# Nanobody vs. a multi-ubiquitin domain protein: interface changes one at a time

Target, a multi-ubiquitin domain-containing protein from Alphaproteobacteria (possibly just one domain of it): MGEGLHVFVNRRRFDGAHGILPRMTGESLAALLGVPADNAVVEIATEAGDWREIGMSDIVDLQTGMQVLVTRQFVMGGRGDREAAR

Starting binder, a 117-residue nanobody (VHH): QVQLQESGGGLVQPGGSLRLSCAASGFTSRSVLMRWYRQAPGEEREFVAFIIWRSGSTNYADSVKGRFTISRDNGKNTLYLQMNSLKPEDTAVYFCVATGEDGNESWGQGTQVTVSS

Predicted structure:
Amino acid sequence: MGEGLHVFVNRRRFDGAHGILPRMTGESLAALLGVPADNAVVEIATEAGDWREIGMSDIVDLQTGMQVLVTRQFVMGGRGDREAAR
Amino acid sequence: QVQLQESGGGLVQPGGSLRLSCAASGFTSRSVLMRWYRQAPGEEREFVAFIIWRSGSTNYADSVKGRFTISRDNGKNTLYLQMNSLKPEDTAVYFCVATGEDGNESWGQGTQVTVSS
């Protein structure tokens, strides 16, 4: 089987069962978490331990064990996490 | 809010084709990702394909690539799965799933596809 590839997105394991492919755009990585492209920041961990931002149309060659962060630039008008932080 | 209703399942012989539909109601521009999953008895749910609603970009599981096509019709708020060259191992209940901007998932009730001689 060809499904050994897995990555960590926001520290959660994602693999072929979630739609992970060897080459994915920033947009597609963000979409897995429900973050639309116009509200997404996607970053990957480099070998040097730094984070590098990738664009929504940029293609990432994914490798097993990669760490990906997907964050929202703006919180949609809900009251959830901001209220719960207290 | 988003309600999903699948249709188009049935009994078909190996090599045949089926087209599944997933009608979304209460749905606006809030969906980010729509997916098809399937589940055979006694097995875990398996990813089939997704489409990013606004851009139309698609991804497929290796097991269906080249045989299945996911698509959408923005005007009808409808997701499709065209399944060609069907095999017995494609037998499963197929689920439509929508992921909204809040990260929440909405699931349909599923439609049965049976591929048997």

Numbering is sequential along each chain, so the nanobody numbers won't match the usual antibody schemes. Every structure here is a computed model, and the binding outcomes are derived from those models rather than measured.

The starting binder sat on a mostly greasy patch of the target: Ala17 and His18 in one helix, Glu27, Ser28, Ala31 and Leu32 in another, and the loop residues Gly19, Leu21, Gly34 and Pro36. In the binder's CDR1, Val32 and Leu33 covered Ala31 and its neighbors. In CDR2, Phe50 lay against Gly19, Ser28 and Leu32, Ile52 against Glu27, Ser28 and Ala31, and Asn59 against Leu21. Framework Phe47 covered Ala17, His18 and Gly19. At the edges, binder Arg54 formed a salt bridge with target Asp38, Ser55 hydrogen-bonded to Glu27, and the backbone of CDR3 residue Glu101 hydrogen-bonded to Arg72.

## F50H/T99Q

It was through F50H/T99Q that the binder was first modified, and its affinity for the target was predicted to fall sharply. The starting design remained the current lead. Phe50 had been a broad aromatic contact in CDR2, while Thr99 in CDR3 only grazed target Gly34. The model of the mutant didn't settle on a reliable pose, so its new contacts can't be read. Histidine is smaller and more polar than phenylalanine, which probably suits this greasy spot less well, but T99Q came along too and can't be ruled out.

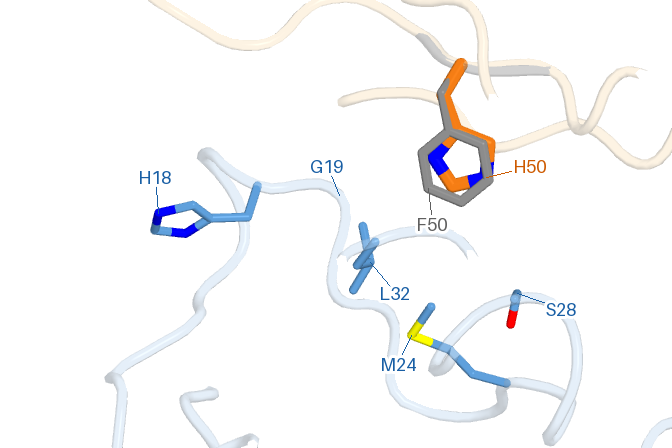
Close-up of F50H laid onto the earlier design's pose, old side chain gray, new one orange, and target His18, Gly19, Met24, Ser28 and Leu32 in blue. These views use one predicted model apiece and draw its polar contacts as dashes; the discussion ignores those that don't recur across predictions.

## N59G/G100D

Applied to the starting binder, N59G/G100D was predicted to be strongly beneficial for binding the target, and both changes were carried forward. Asn59, in CDR2, had rested on target Leu21; Gly59 left only a light touch there. Asp100, in CDR3, brushed Gly34 just as Gly100 had. The gains showed up next door: Phe50 moved off Gly19 and onto Leu21, and the side chain of binder Arg35 hydrogen-bonded to the backbone of His18. Losing the asparagine side chain may have made room for Phe50, though the pair was never split.

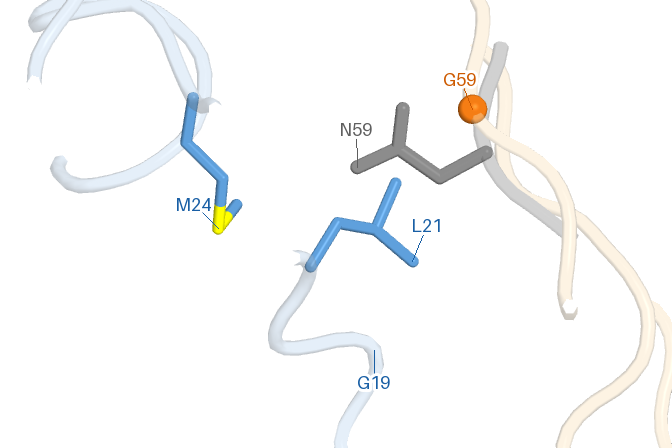
Close-up of N59G, with target Gly19, Leu21 and Met24 in blue.

## V32T/E101Y

V32T/E101Y weakened binding in the prediction, so the current lead stayed put. Val32, in CDR1, had lain against Ala31, Gly34 and Pro36. Thr32 kept those contacts, added Val35 and hydrogen-bonded to the backbone of Ala31. Tyr101 still touched Pro36 and kept the hydrogen bond to Arg72, which comes from the binder's backbone and so doesn't depend on the side chain. Ile52 lost its contact with Ala31. Threonine's polar hydroxyl may be a poor fit among greasy neighbors, but the contacts alone don't settle it.

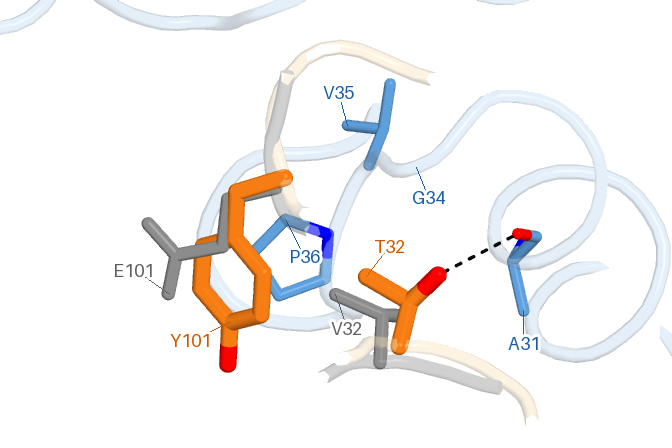
Close-up of V32T and E101Y, with target Ala31, Gly34, Val35 and Pro36 in blue.

## L33I/D100L

It was through L33I/D100L that the current lead was modified next, and its affinity was predicted to fall. Neither change was kept. Binder Leu33, in CDR1, had covered both Ala31 and Leu32 of the target; Ile33 held on to Ala31 only. Leu100 grazed Gly34 no more firmly than Asp100 had, so the extra grease in CDR3 found nothing new to grip. The likely cost was the lost Leu32 contact: isoleucine is just as greasy as leucine but shaped differently.

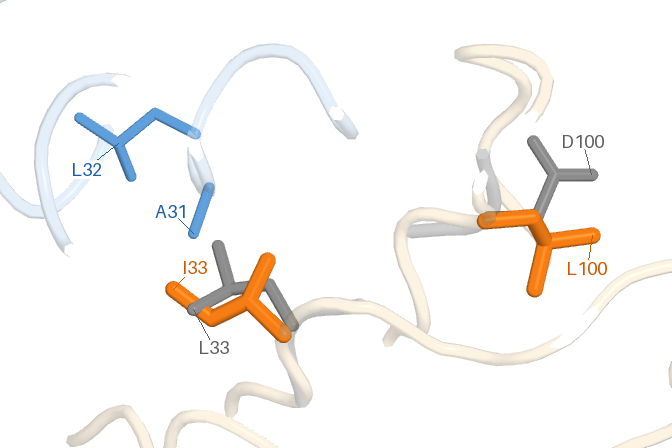
Close-up of L33I and D100L, with target Ala31 and Leu32 in blue.

## I52V/E105D

Applied to the current lead, I52V/E105D was predicted to be beneficial for binding the target, and the mutant became the new lead. Ile52, in the middle of CDR2, had touched Glu27, Ser28 and Ala31. The shorter Val52 kept Ser28 and Ala31 and let go of Glu27. Residue 105, in CDR3, had no steady contact with the target before or after. A smaller greasy side chain may simply sit better against small residues like serine and alanine, though E105D could have contributed in some way the contacts don't show.

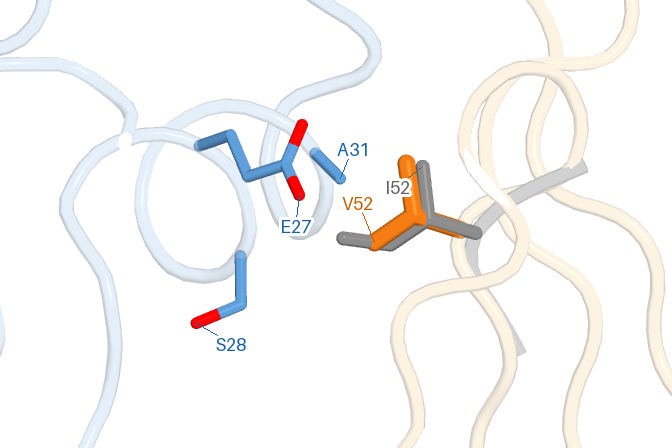
Close-up of I52V, with target Glu27, Ser28 and Ala31 in blue.

## S55R/S57R

S55R/S57R weakened binding badly in the prediction, and the current lead was unchanged. Both positions are in CDR2 near target Glu27: Ser55 hydrogen-bonded to it and Ser57 only skimmed it. In the mutant, both arginines formed salt bridges with Glu27, Arg55 also reached Ala37, and Arg57 reached Thr25. That looks like a richer interface, yet the prediction was much worse. One plausible reason is that two positive charges crowded around a single glutamate and repelled each other.

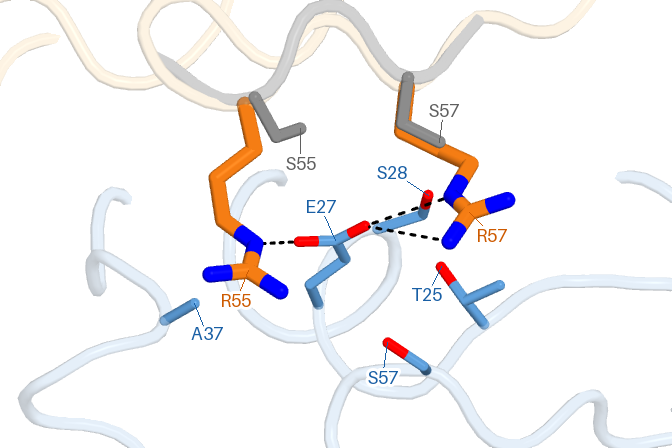
Close-up of S55R and S57R, with target Thr25, Glu27, Ser28, Ala37 and Ser57 in blue.

## R35T/G103A

It was through R35T/G103A that the binder was modified here, and its predicted affinity for the target fell. The current lead carried on without them. Arg35, in CDR1, had used its side chain to hydrogen-bond to the backbone of His18; Thr35 made no steady contact at all. In CDR3, Gly103 had skimmed target Leu33 and Gly34, and Ala103 touched only Leu33. Threonine is much shorter than arginine, so the lost hydrogen bond is the likelier culprit, but G103A wasn't tested separately.

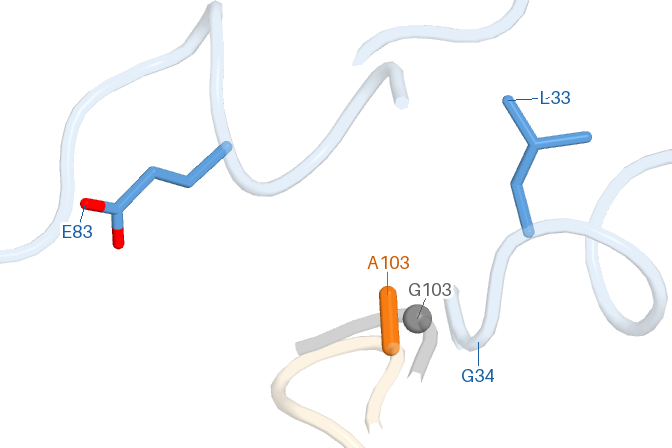
Close-up of G103A, with target Leu33, Gly34 and Glu83 in blue.

## D100S/G103E

Applied to the current lead, D100S/G103E was predicted to be neutral for binding the target, so the lead was kept as it was. Ser100 brushed Gly34 exactly as Asp100 had. Glu103 did far more than the glycine it replaced, forming a salt bridge with target Arg12 and resting on target Leu33. No predicted gain followed. A salt bridge at the rim often has to pay for stripping water from both charges, which may be why this one didn't help.

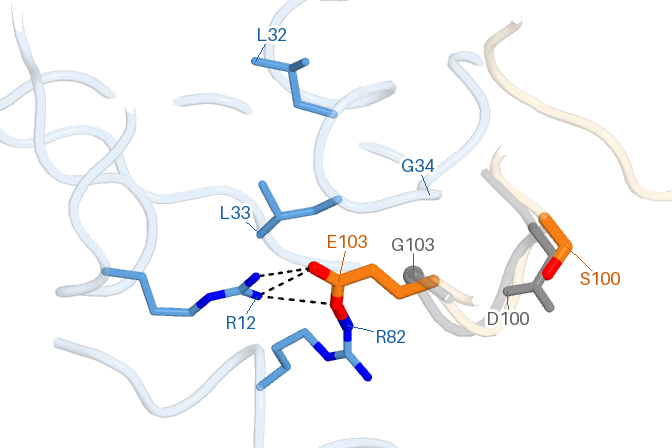
Close-up of G103E and D100S, with target Arg12, Leu32, Leu33, Gly34 and Arg82 in blue.

## V52R/D100F

V52R/D100F had a severe weakening effect on binding in the prediction, and neither change was adopted. Val52 had been nestled against Ser28 and Ala31, while Asp100 made only its light touch on Gly34. No dependable pose came out for the mutant. Arginine is long and charged, a poor replacement for a compact greasy residue, even with Glu27 nearby. D100F also put a large aromatic ring into CDR3, so the blame can't be assigned cleanly.

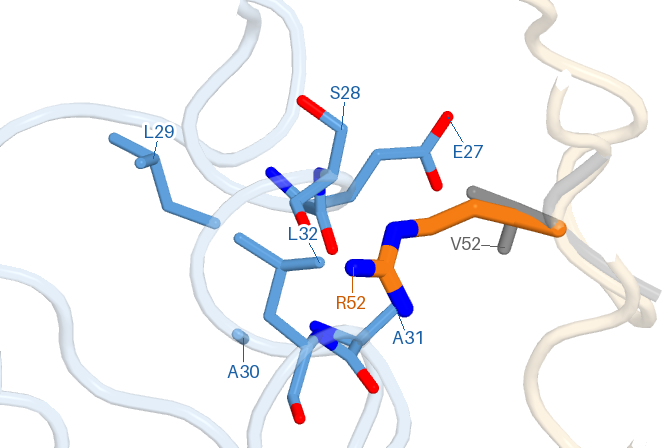
Close-up of V52R laid onto the earlier design's pose, with target Glu27, Ser28, Leu29, Ala30, Ala31 and Leu32 in blue.

## V32T/V52I

It was through V32T/V52I that the current lead was modified, and its affinity was predicted to drop steeply. The lead held its place. V52I put back the starting residue, and with it the contact with Glu27 alongside Ser28 and Ala31. Thr32 stayed on Gly34 and Pro36 and hydrogen-bonded to the backbone of Gly34, but lost Ala31. This was the second poor result for threonine at 32, each time with a different partner, which fits the idea that this spot prefers a purely greasy side chain.

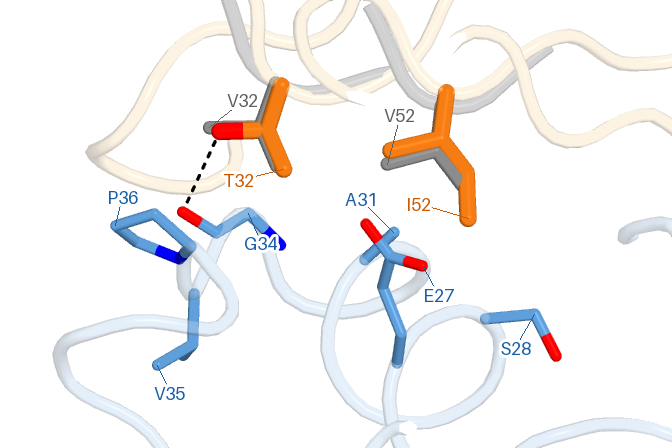
Close-up of V32T and V52I, with target Glu27, Ser28, Ala31, Gly34, Val35 and Pro36 in blue.

## G59V/D100Q

Applied to the current lead, G59V/D100Q was predicted to be strongly detrimental to binding the target, and the lead was retained. Val59 made more contact than Gly59, reaching both Gly19 and Leu21. Its neighbors paid for it: Phe50 swapped Leu21 for Gly19, Val52 swapped Ser28 for Glu27, and Arg35 lost its hydrogen bond to the backbone of His18. Gln100 still only grazed Gly34. The added bulk at 59 probably pushed Phe50 off Leu21.

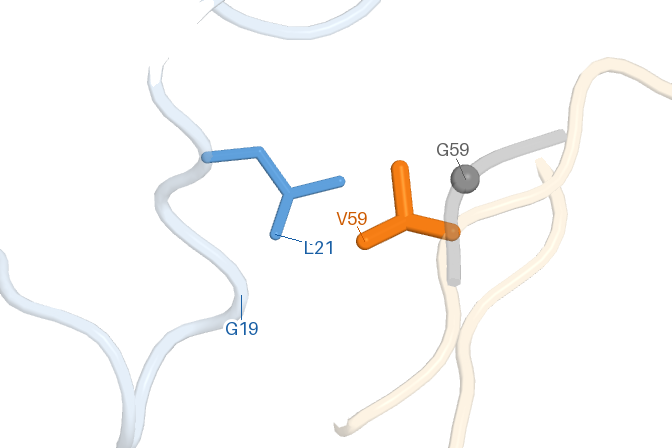
Close-up of G59V, with target Gly19 and Leu21 in blue.

## F50G/R54V

F50G/R54V weakened binding drastically, according to the prediction, and was dropped. Phe50 had covered Leu21, Met24 and Ser28; Gly50 could only skim Leu21. Val54 lost the salt bridge between Arg54 and Asp38. The whole pose shifted, with Arg30 picking up a salt bridge to Glu27 while Val32 came away from Gly34 and Pro36. Removing a large aromatic ring and a charge pair together plausibly cost the binder its footing, but the two losses can't be weighed separately.

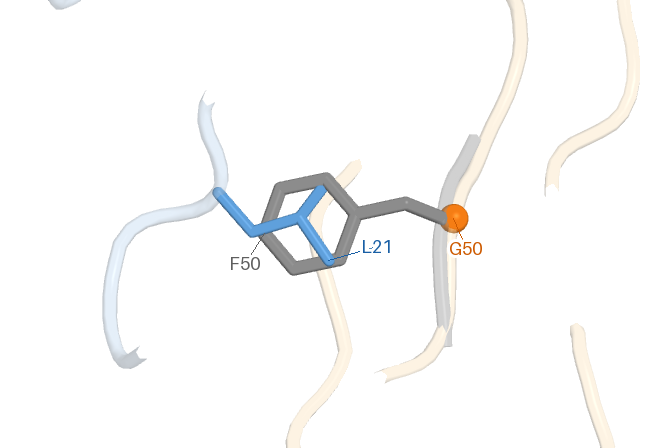
Close-up of F50G with the old binder laid onto the new pose, and target Leu21 in blue.

## L33F/G59L

It was through L33F/G59L that the binder was modified this time, and its affinity for the target was predicted to fall heavily. The current lead was untouched. Binder Leu33 had fitted against Ala31 and Leu32, and Gly59 lay lightly by Leu21. The model offered no trustworthy pose for the mutant. Both changes add bulk at close-fitting positions, so crowding is a reasonable guess, with either one possibly responsible.

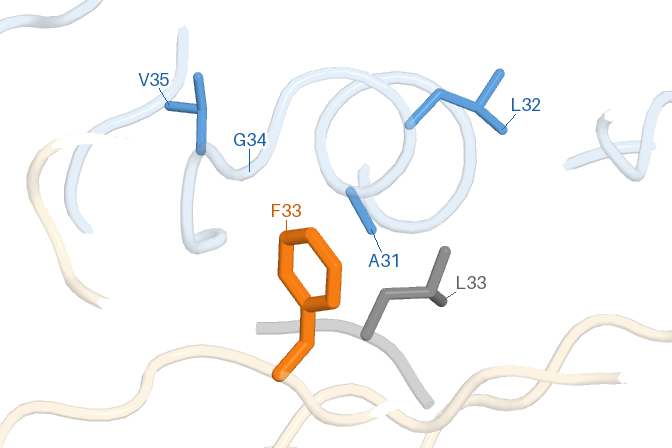
Close-up of L33F, with target Ala31, Leu32, Gly34 and Val35 in blue.

## R35L/G59Q

Applied to the current lead, R35L/G59Q was predicted to be highly detrimental to binding the target, so the lead stayed the same. Leucine can't make the side-chain hydrogen bond that Arg35 gave to the backbone of His18, and glutamine put a longer, polar side chain where Gly59 had left space beside Leu21. The pose was again too uncertain to read. Either change could account for the loss.

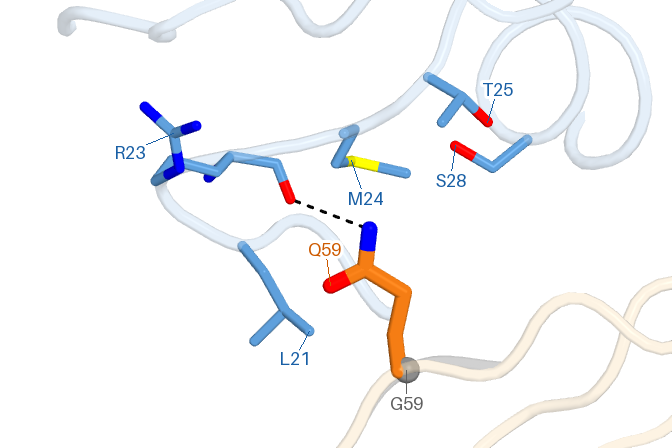
Close-up of G59Q, with target Leu21, Arg23, Met24, Thr25 and Ser28 in blue.

## F50D/S55G

F50D/S55G weakened binding by a wide margin in the prediction, and the current lead survived. Asp50 replaced the aromatic ring over Leu21, Met24 and Ser28 with a negative charge, which greasy residues like leucine and methionine don't welcome. Gly55 has no side chain to keep the hydrogen bond Ser55 made to Glu27. No pose could be relied on, and the two effects weren't separated.

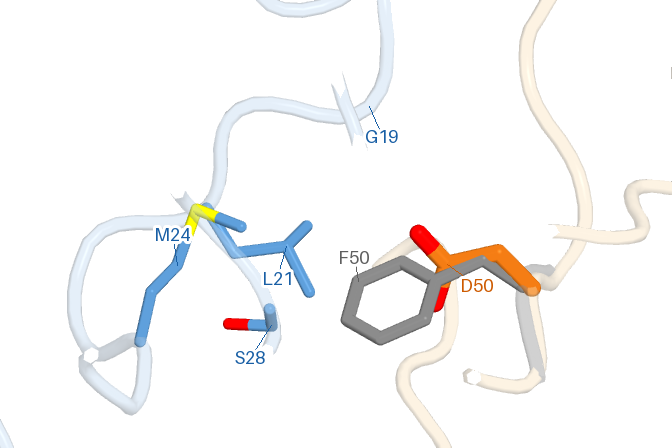
Close-up of F50D laid onto the earlier design's pose, with target Gly19, Leu21, Met24 and Ser28 in blue.

## S57R/E101D

It was through S57R/E101D that the current lead was modified, and its predicted affinity for the target held steady. With nothing gained, the lead wasn't replaced. Arg57 formed a salt bridge with Glu27 and touched Thr25, while Val52 lost Ser28. Asp101 kept the backbone hydrogen bond to Arg72 and gained contact with Pro36. Arg57 was tolerated here, which casts some suspicion on S55R in the earlier double-arginine mutant, unless E101D was compensating.

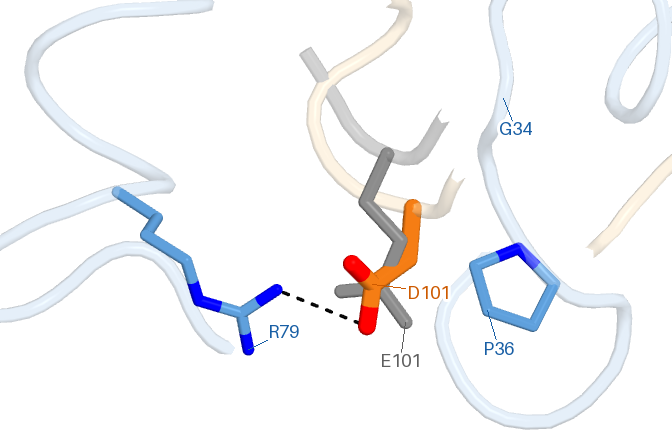
Close-up of E101D, with target Gly34, Pro36 and Arg79 in blue.

## L33A/S57F

Applied to the current lead, L33A/S57F was predicted to be severely detrimental to binding the target, and the lead remained in place. Ala33 only grazed Ala31 and lost Leu32, while Phe57 settled on Thr25 and Ser28, and Val52 picked up Glu27. The new aromatic contact evidently didn't make up for what was lost. Alanine is probably too small to fill the space leucine had occupied, though S57F may have done harm of its own.

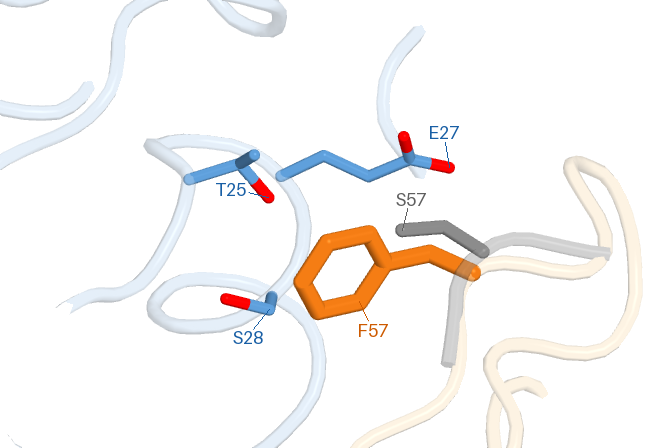
Close-up of S57F, with target Thr25, Glu27 and Ser28 in blue.

## The best design overall

The best design was the lead set by I52V/E105D. It carried four changes from the start, I52V, N59G, G100D and E105D, and was predicted to bind far better than the starting binder.

Final binder: QVQLQESGGGLVQPGGSLRLSCAASGFTSRSVLMRWYRQAPGEEREFVAFIVWRSGSTGYADSVKGRFTISRDNGKNTLYLQMNSLKPEDTAVYFCVATDEDGNDSWGQGTQVTVSS

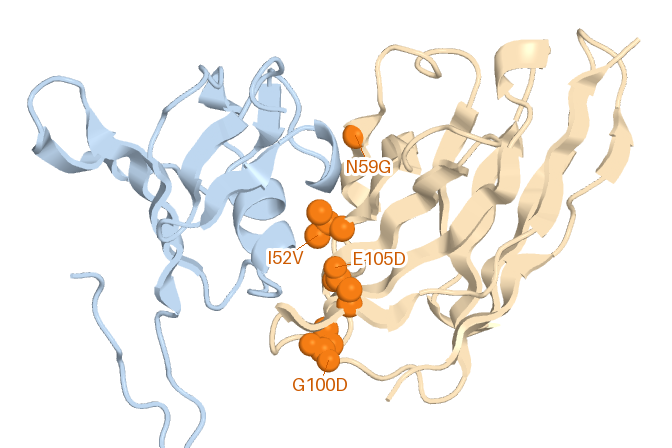
The whole final complex, target pale blue and binder pale orange, with the side chains that differ from the start as orange spheres.

## What this target wants from a binder

The predictions favor a snug, greasy center. At 50, they favor phenylalanine over Leu21, Met24 and Ser28; histidine, glycine and aspartate all did far worse, each with a partner change. At 33, leucine beat isoleucine, phenylalanine and alanine, which points to size and shape as well as greasiness. At 32, valine looked better than threonine, and at 52 a compact valine looked better than isoleucine or arginine.

Position 59 is the subtle one. Glycine was favored over asparagine, valine, leucine and glutamine, probably because it leaves Phe50 free to reach Leu21. More contact at one residue isn't a gain if its neighbors lose theirs.

Around that center, the predictions favor keeping a few polar anchors: Arg35 to the backbone of His18, Arg54 to Asp38, and Ser55 to Glu27. Each was only disturbed alongside another change, so their individual weight is uncertain. At 101, the backbone hydrogen bond to Arg72 survived both side chains tried.

What to avoid is charge or extra bulk in the center, and two arginines competing for Glu27. Extra salt bridges at 57 and 103 brought no predicted gain. Position 100 touches the target so lightly that its own contribution remains unclear.